# Designing a minibinder for a 3-keto-disaccharide hydrolase domain

The target is a 3-keto-disaccharide hydrolase domain-containing protein from Marinimicrobia bacterium.

Target sequence: MKHPIKALFLTSCLFSQVIDTTLDLSLLAAGEKWAVYNRAVTVLKDGQNRGVYLDEKPNQGVAWLPSFEIGDGVIEVDLKGRNEPGRSFVGIAFHGINVENYEVVYLRPFNFRAESEARQSHSIQYVLVPSHEWHRLRTENPGKYEAAIVSPPSSEDWVHLRLDLDGPTVRVFIDNASEPALIVDRIGAEEKGWIGLWVGHNSDGMFANLKVSLK

Starting binder: MAKKEKFTITVKGKKYTFDENKFVLEYKTENGEEFTLIIIPYESKDGKKKVKAVIKHYGEDPESIYRILEVIIEVLAKRGYDVEEIKKKKESLI

The two are predicted to dock like this:
């Protein structure tokens, strides 16, 4: 009885195949192991969260982790934006193949509790950079690549963002909700690539507690 | 015989002074995208002040257009114009 379970236990551990990695954002602020594009990064404390701040600049900015790739899996981060219309685009880049080509799921905190339902429906956005960004997607496929958040957080609260990457499908979960707030069929063709912390044009952002689980 | 009103906005250090007949702004954003904003304040047959707006040639960077429209809407609303249609256009950008 004592010996036959050993091989099965090892097989069960290998079948877990999920590599659950909490990424050390202190290395990002020190400029180690991360490739930062178009942003300066500083360490911050905000409440109980200890994380990083990406400053506001023209054009998109990404903090890439180039020695680490994801195909399928789960990416989780706590992030915080501002209630500043058009100046708070914050999210996760993934399947990055270079600094100019990647997919993003991002939030627009200024829309979370906006007065109009139309604005609220623009709270979460999927894009493929650079060929399929928000304006093209909203024009050609209105409502397909964006969503409102049910029971939305305040625009200036920390928000938990979880991406479930599953082949052609991305499922987006906000604040550990049981149902995804957005489900999209990916436009991007890459099966794997880099993970990054992303901010949009003229946007800054705060990030904490980055966690990745590979399939 | 309504008196023509003037208003001024400032965009990246340049001042634009307009009368009520027509306002055309051709603008290039920081990321090199171009747009044309056409604002036509008018008075309807029943004497109500209204605004028609057209935005042309814009791309993926809505922020400059949004901020310019905020200023224009505030100025026109203070002068008694019904700005609801231009507000809807502004809101659709974000």
């Amino acid at each position: 009885m004592k010996h036959p379970i050993k091989a099965l236990f090892l097989t069960s551990c290998l079948f877990s195949q999920v590599i659950d990695t909490t990424l050390d954002l202190s290395l990002l602020a020190a400029g180690e192991k991360w490739a930062v594009y178009n942003r300066a990064v500083t360490v911050l404390k905000d409440g109980q969260n200890r994380g990083v701040y990406l400053d506001e600049k023209p054009n998109q900015g990404v903090a890439w982790l180039p020695s680490f790739e994801i195909g399928d899996g789960v990416i989780e981060v706590d992030l915080k934006g501002r209630n500043e219309p058009g100046r708070s685009f914050v999210g996760i880049a993934f399947h990055g193949i270079n600094v100019e080509n990647y997919e993003v799921v991002y939030l627009r905190p200024f829309n979370f509790r906006a007065e109009s339902e139309a604005r609220q429906s623009h709270s979460i956005q999927y894009v493929l950079v650079p060929s399929h960004e928000w304006h093209r997607l909203r024009t050609e496929n209105p409502g397909k690549y964006e969503a409102a958040i049910v029971s939305p957080p305040s625009s200036e609260d920390w928000v938990h963002l979880r991406l479930d990457l599953d082949g052609p499908t991305v499922r987006v979960f906000i604040d550990n909700a049981s149902e995804p707030a957005l489900i999209v069929d990916r436009i991007g063709a890459e099966e794997k690539g880099w993970i990054g912390l992303w901010v949009g044009h003229n946007s800054d952002g705060m990030f904490a507690n980055l966690k990745v689980s590979l399939k | 015989m309504a008196k023509k009103e003037k208003f001024t906005i400032t965009v990246k250090g340049k001042k634009y002074t307009f009368d009520e007949n027509k306002f055309v702004l051709e603008y290039k954003t920081e990321n090199g995208e171009e747009f044309t904003l056409i604002i036509i304040p008018y008075e309807s047959k029943d004497g109500k002040k209204k605004v028609k707006a057209v935005i042309k040639h814009y791309g993926e960077d809505p922020e400059s257009i949004y901020r310019i429209l905020e200023v224009i809407i505030e100025v026109l609303a203070k002068r008694g114009y019904d700005v609801e249609e231009i507000k809807k256009k502004k809101e659709s950008l974000i």

All structures and substitution effects here are inferred from a predictive model, and none is measured.

## The binder's first helix and C-terminus

Problem: Step 1 changes binder glutamate 63 to tyrosine and tyrosine 66 to phenylalanine, both in the first helix. How does the complex respond?

Solution: The pair is predicted to destabilize it. Glu63 forms a salt bridge with target Arg87 and a hydrogen bond to Asn202, while Tyr66 rests on target Pro85. The variant cannot be placed reliably, but losing the charge pair is a plausible cost. The starting design remains the reference, the best so far.

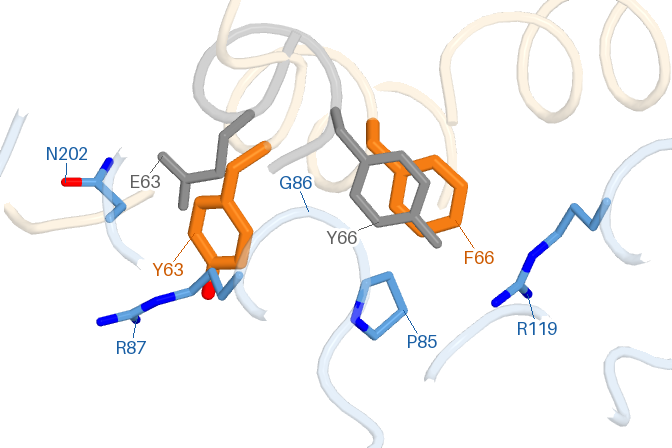
Glutamate 63 to tyrosine and tyrosine 66 to phenylalanine near target Pro85 and Arg87, with old side chains gray, new ones orange and target residues blue. Here and below, any dashes link polar atoms that lie close in one sampled model; the description keeps to bonds found in a majority of the models.

Problem: What follows in step 2 from tyrosine 16 to isoleucine in the second strand, arginine 67 to aspartate in the first helix, and C-terminal isoleucine 94 to glutamate?

Solution: The modelled interface deteriorates. Tyr16 has no steady target contact, Arg67 hydrogen-bonds to the backbone of target Pro85, and Ile94 lies against target Pro85, Phe110 and Arg119. The new binding mode is uncertain, though a carboxylate probably suits that partly nonpolar site poorly.

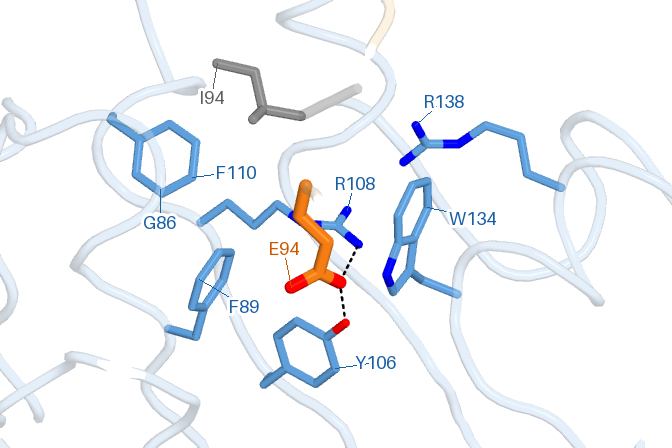
Isoleucine 94 to glutamate, with target Arg108, Phe110 and Arg138.

## The loop before the first helix and the chain's end

Problem: Step 3 takes glutamate 60 to leucine in this loop and glutamate 91 to leucine in the second helix. Can nonpolar side chains serve here?

Solution: Together they are predicted to be strongly deleterious, leaving no dependable model of the complex. Leucine cannot reproduce Glu60's side-chain hydrogen bonds to the backbone of target Trp134, His135 and Arg136, or Glu91's salt bridge with target Arg119. Either loss could matter.

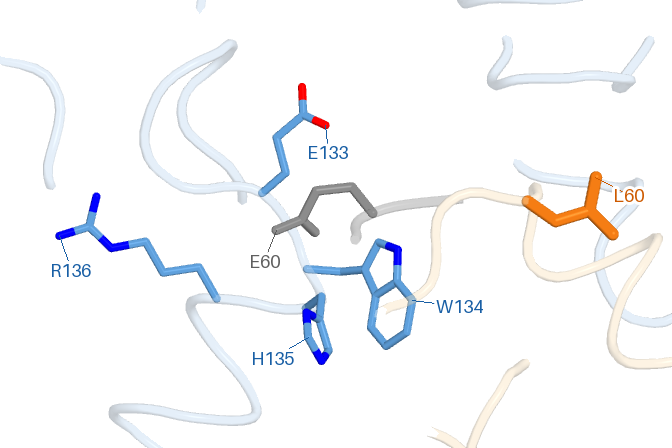
Glutamate 60 to leucine, laid onto the earlier pose beside target Glu133 to Arg136.

Problem: Step 4 combines tyrosine 58 to alanine, glutamate 60 to tyrosine and proline 62 to leucine, where the loop enters the helix. What happens?

Solution: Binding is predicted to weaken sharply. In the reference, Tyr58 hydrogen-bonds to target His135, Glu60 engages the nearby target backbone, and Pro62 leans on target Trp134. All three grips on this target helix change at once, and no reliable arrangement emerges to separate their effects.

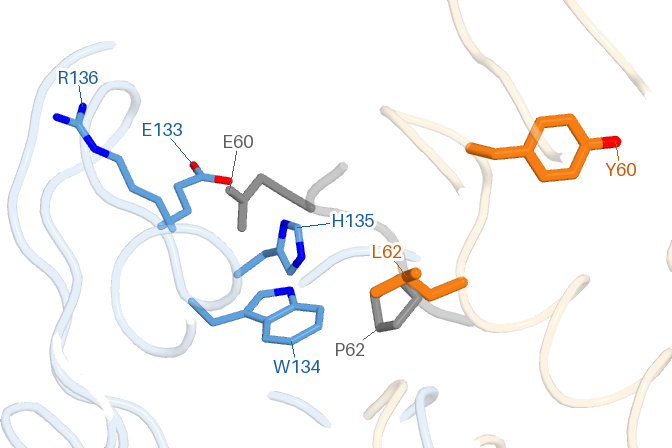
Glutamate 60 to tyrosine and proline 62 to leucine, laid onto the earlier pose near target Trp134 and His135.

Problem: How does step 5 fare, with glutamate 60 to arginine and isoleucine 94 to valine?

Solution: It is predicted to be neutral, so the reference stays. Arg60 turns a like-charge encounter with target Glu133 into a salt bridge but gives up the hydrogen bonds to the target backbone, perhaps an even trade. Val94, branched like isoleucine, keeps the same packing and its backbone bonds to target Arg108 and Asn111.

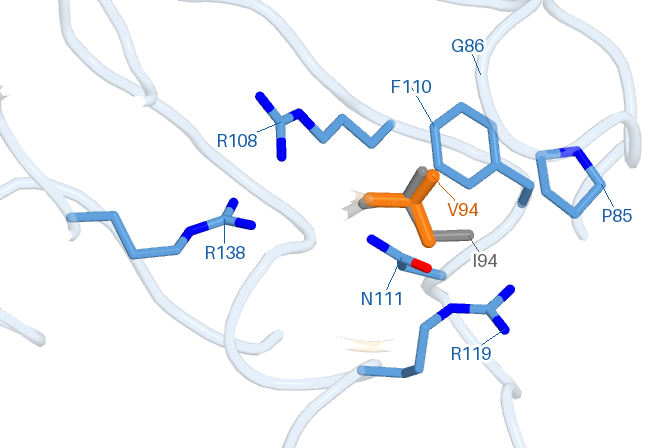
Isoleucine 94 to valine among target Pro85, Phe110 and Arg119.

Problem: Step 6 brings glutamate 30 to glutamine in another loop, serine 92 to histidine in the second helix, and isoleucine 94 to arginine. What is the effect?

Solution: The combination is predicted to be deleterious. Glu30 only grazes the target, and Ser92 bonds through its backbone to target Arg138. The variant's placement is unresolved, but Arg94 might be repelled by target Arg108, Arg119 and Arg138.

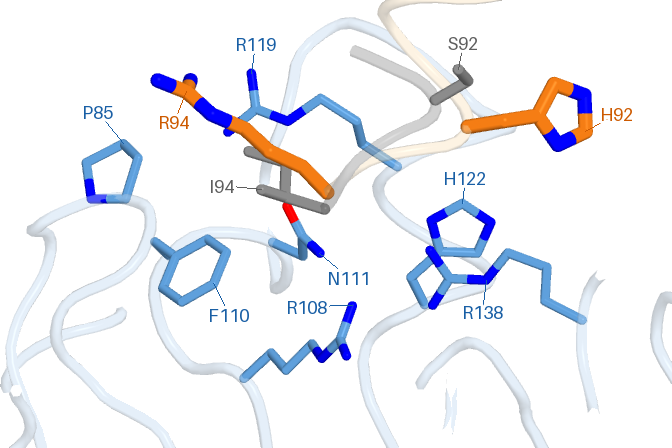
Isoleucine 94 to arginine and serine 92 to histidine, near target Arg108, Arg119 and Arg138.

Problem: What comes of glutamate 60 to glutamine, proline 62 to isoleucine and glutamate 91 to aspartate in step 7?

Solution: The modelled interface improves greatly, and this becomes the reference. Gln60 removes the like charge near target Glu133, instead hydrogen-bonding to target Asn59 and resting on His201. Ile62 keeps nonpolar contact with target Trp134. The shorter Asp91 exchanges its salt bridge for a hydrogen bond to target Ser116, still touching Arg119.

Elsewhere, Tyr66 gains a hydrogen bond to target Arg119, and Ile94 gains backbone bonds to target His122 and Arg138 while leaving Pro85. Glu63 loses its bond to target Asn202. The binder seems to settle differently, and no single substitution can take the credit.

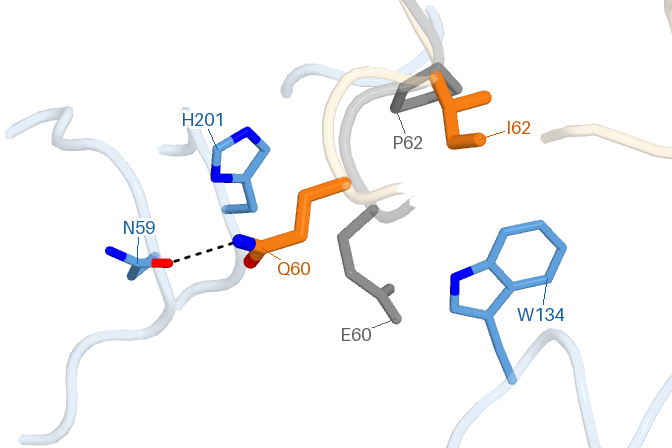
Glutamate 60 to glutamine and proline 62 to isoleucine near target Asn59, Trp134 and His201, with the old binder laid onto the new pose.

Problem: Step 8 tries glutamine 60 to threonine and aspartate 91 to glutamine. Are these polar residues interchangeable?

Solution: The swap is predicted to destabilize the complex severely. No trustworthy placement results. Threonine may be too short to reach target Asn59, while Gln91 alters both the reach and the charge presented to target Ser116 and Arg119.

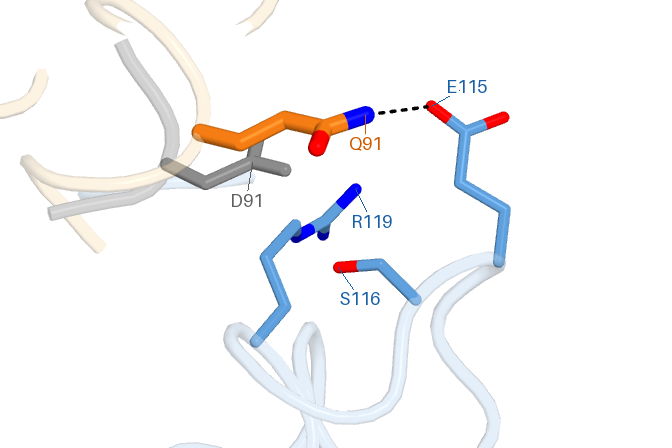
Aspartate 91 to glutamine beside target Ser116 and Arg119.

## Contacts around target Arg87 and His201

Problem: In step 9, what do glutamine 60 to methionine and glutamate 63 to valine do?

Solution: They are predicted to weaken binding greatly. Methionine lacks the amide that bonds to target Asn59, and valine cannot pair with target Arg87. These are likely costs, though the variant's position is too uncertain to confirm them.

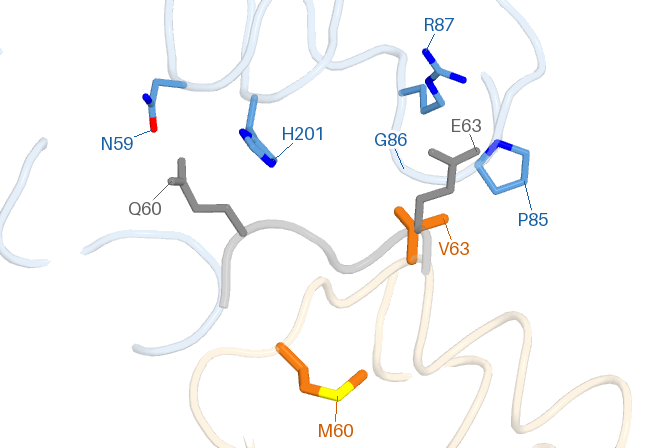
Glutamate 63 to valine and glutamine 60 to methionine, near target Asn59, Arg87 and His201.

Problem: Step 10 pairs glutamate 63 to isoleucine with isoleucine 94 to methionine. How does the interface change?

Solution: In the model it deteriorates markedly. Ile63 touches target Pro85 in place of the Arg87 salt bridge. Met94 adds packing on target Pro85 and Gly86, and its backbone trades target His122 and Arg138 for Asn111. The extra packing apparently cannot offset the losses.

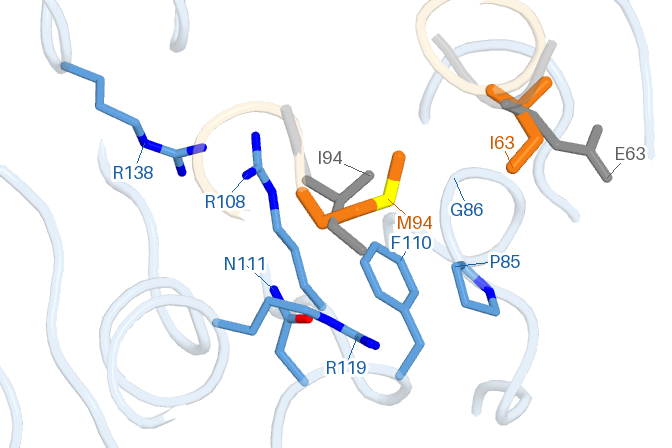
Isoleucine 94 to methionine and glutamate 63 to isoleucine, with target Pro85, Gly86 and Phe110.

Problem: Step 11 makes glutamate 34 to lysine in the fourth strand and returns glutamine 60 to glutamate. What results?

Solution: A deleterious effect is predicted. Position 34 has no steady target contact in either form. Glu60 still touches target His201, but loses the Asn59 bond and again sits near the negative Glu133. That suggests a preference for the neutral amide, although Lys34 could act indirectly.

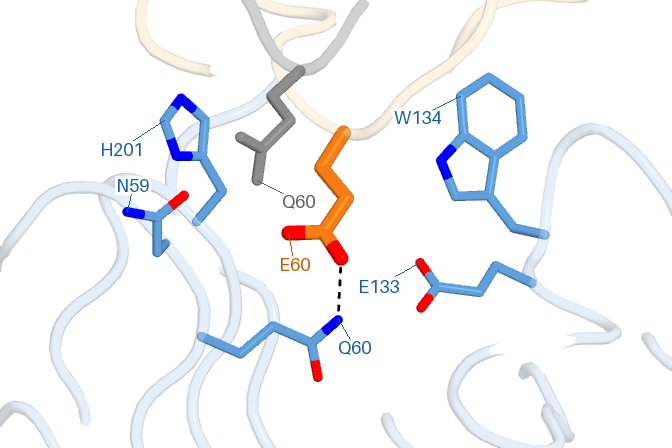
Glutamine 60 to glutamate near target Asn59, Glu133 and His201.

Problem: What if glutamine 60 to threonine accompanies glutamate 63 to isoleucine, as in step 12?

Solution: Binding is predicted to be much weaker. Thr60 makes no lasting target contact, consistent with insufficient reach, and Ile63 meets only target Gly86. Ile94 also loses its backbone bonds to target His122 and Arg138, so the disturbance appears to spread.

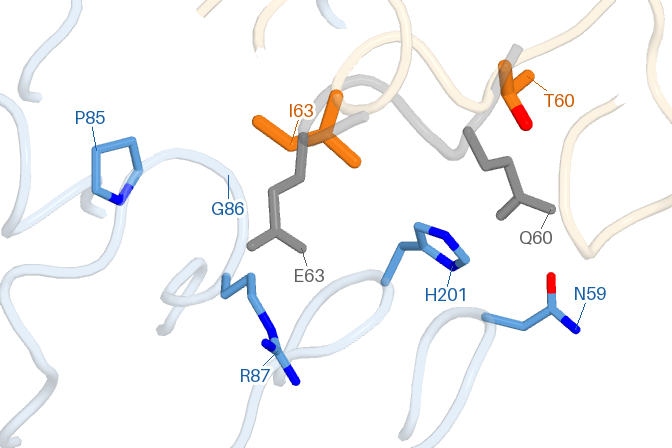
Glutamate 63 to isoleucine and glutamine 60 to threonine, near target Asn59, Gly86 and Arg87.

## The rim near target Trp134 and His135

Problem: Step 13 introduces valine 11 to isoleucine in the first strand and leucine 93 to valine in the second helix. Do such conservative substitutions matter?

Solution: They are predicted to stabilize the complex, and both carry forward. Position 11 stays off the interface, and position 93 still just brushes target Trp134 and Arg138, so their own contacts do not explain the gain. Elsewhere, Tyr58 picks up target Trp134, and Ile94 regains target Pro85 while releasing His122.

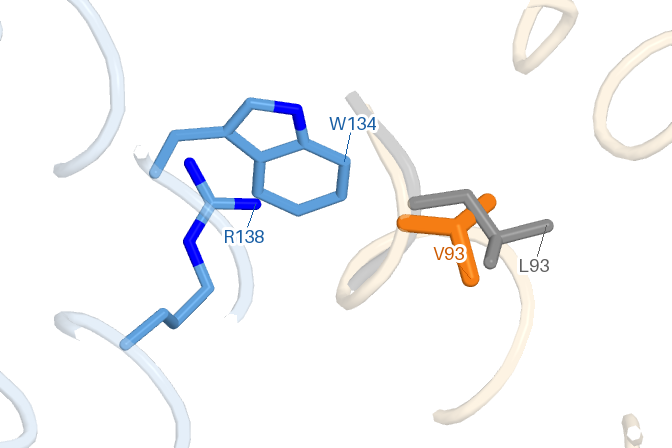
Leucine 93 to valine beside target Trp134 and Arg138.

Problem: How do tyrosine 58 to phenylalanine, aspartate 61 to glutamine and glutamate 63 to isoleucine fare in step 14?

Solution: The modelled interface deteriorates badly. Phe58 loses steady contact with target Trp134 and His135, Gln61 touches target His201 without Asp61's hydrogen bond, and Ile63 forfeits the Arg87 salt bridge. Gln60 also lets go of target Asn59 and His201, and Ile62 exchanges target Phe89 for His135. The loop's polar anchoring seems to unravel.

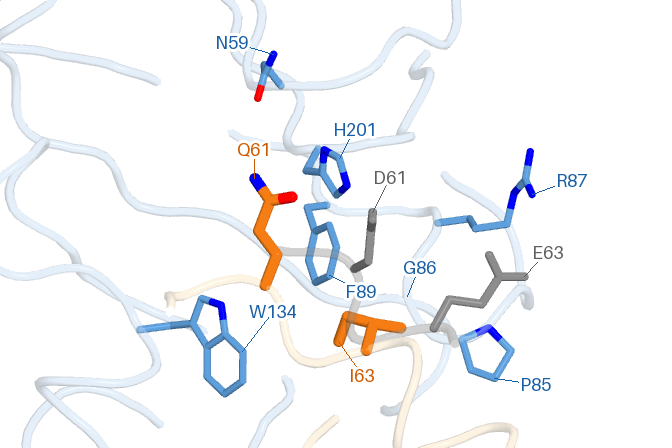
Glutamate 63 to isoleucine and aspartate 61 to glutamine, with target Gly86, Arg87 and His201.

Problem: Step 15 changes two loop neighbours, histidine 57 to asparagine and tyrosine 58 to leucine. What is the outcome?

Solution: The pair is predicted to be beneficial and gives a new reference. Neither residue at 57 steadily contacts the target, and Leu58 only skims target Trp134 and His135. The contacts offer no reason for the gain, but Tyr58's hydrogen bond to target His135 appears dispensable.

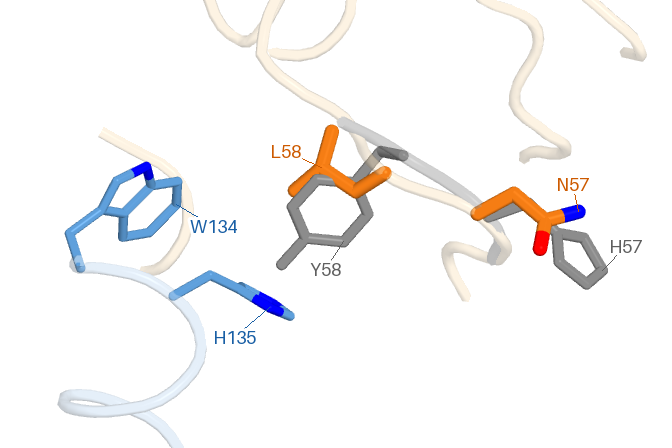
Tyrosine 58 to leucine and histidine 57 to asparagine, near target Trp134 and His135.

## The surface around target Pro85 and Arg119

Problem: What does step 16 yield with glutamate 63 to methionine and isoleucine 94 to threonine?

Solution: A large destabilization is predicted, with no clear binding mode. Methionine offers target Arg87 no countercharge. Threonine keeps isoleucine's branching but brings a hydroxyl toward target Pro85 and Phe110, which probably prefer hydrocarbon.

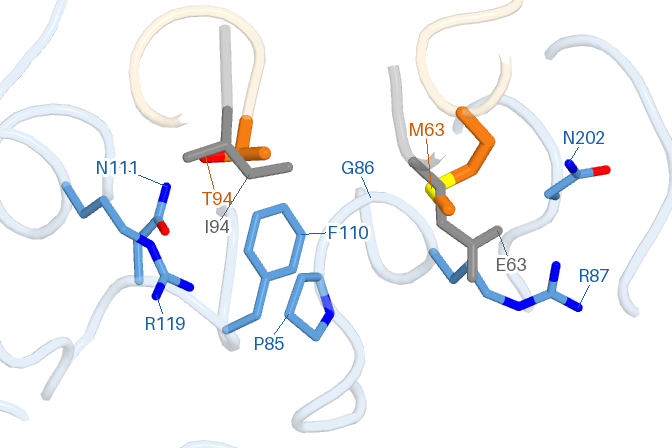
Isoleucine 94 to threonine and glutamate 63 to methionine, with target Pro85, Arg87 and Phe110.

Problem: Step 17 combines glutamate 63 to aspartate with tyrosine 66 to glutamate. How does a more acidic first helix perform?

Solution: It is predicted to be highly deleterious. Asp63 keeps the salt bridge with target Arg87 and adds a bond to Asn202, so that charge pair alone is not enough. Glu66 still touches target Pro85 but loses the bond to Arg119. The binder's Asn31, Leu58 and Gly59 gain contacts, yet Gln60 detaches and Ile94 leaves target Pro85. The missing ring, the shorter acid or both may be responsible.

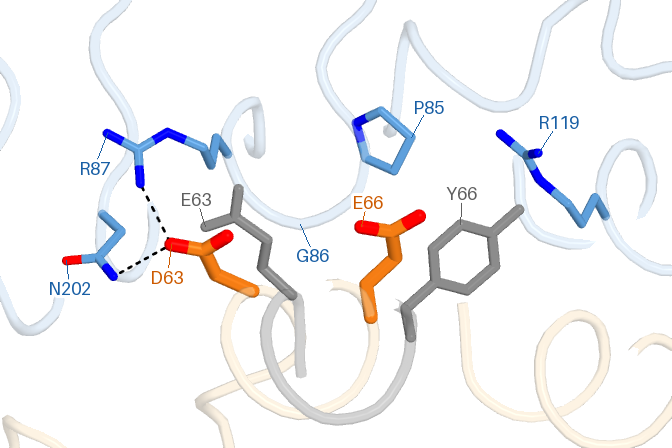
Glutamate 63 to aspartate and tyrosine 66 to glutamate, near target Pro85, Arg87 and Arg119.

Problem: What follows from isoleucine 11 to phenylalanine, aspartate 91 to lysine and isoleucine 94 to leucine in step 18?

Solution: Predicted binding weakens substantially. Phe11 remains off the interface. Lys91 loses target Ser116 and Arg119, plausibly through charge repulsion, while Leu94 keeps its packing but shifts a backbone bond from target Arg138 to Asn111. Asn31 and Leu58 gain contacts, but Gln60 and Asp61 lose their hydrogen bonds and Tyr66 leaves target Pro85.

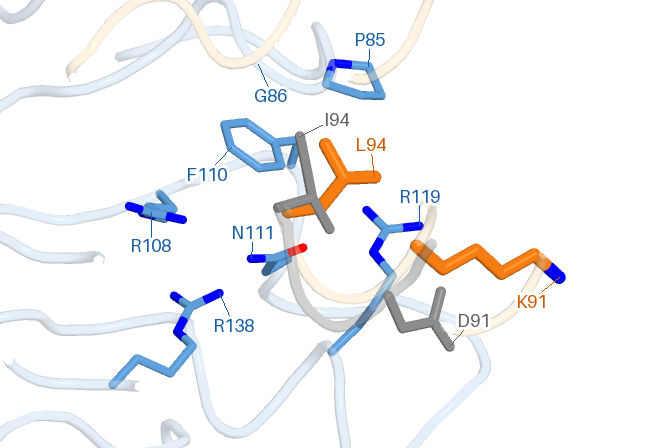
Isoleucine 94 to leucine and aspartate 91 to lysine, with target Phe110, Asn111 and Arg119.

## What the target wants

The best design comes from step 15. It carries Ile11, Asn57, Leu58, Gln60, Ile62, Asp91 and Val93, and its confidently modelled interface is predicted to be far better than the starting one.

Final binder: MAKKEKFTITIKGKKYTFDENKFVLEYKTENGEEFTLIIIPYESKDGKKKVKAVIKNLGQDIESIYRILEVIIEVLAKRGYDVEEIKKKKDSVI

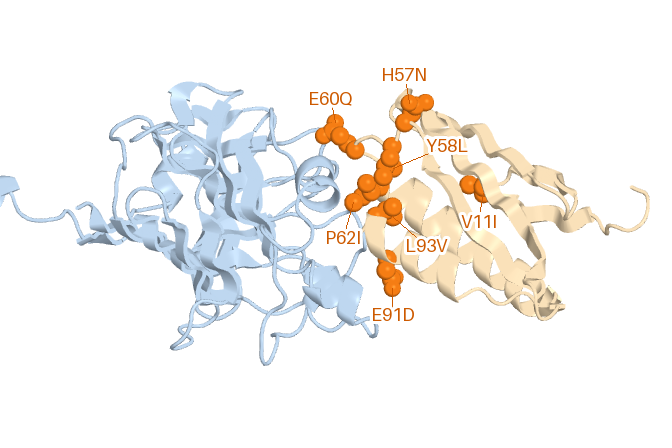
The final complex, with the target pale blue, the binder pale orange and side chains that differ from the start as orange spheres.

Because substitutions come in groups, each positional preference is an inference. The predictions favor polar anchors at target Asn59 and His201, supplied by the binder's Gln60 and Asp61, with Asn31 also bonding to His201. In the first helix, they favor nonpolar Ile62 against target Gly86, Phe89 and Trp134, acidic Glu63 paired with Arg87, and Tyr66 spanning Pro85 and Arg119.

At the binder's end, they favor a short acid at 91 for target Ser116, and a branched hydrocarbon at 94 against target Pro85, Phe110 and Arg119. The backbone of Ser92 and Ile94 holds target Arg138, and that of Ile94 also holds Arg108.

The predictions argue against replacing Glu63, putting a negative, short or nonpolar side chain at 60, lysine at 91, or a polar or charged residue at 94.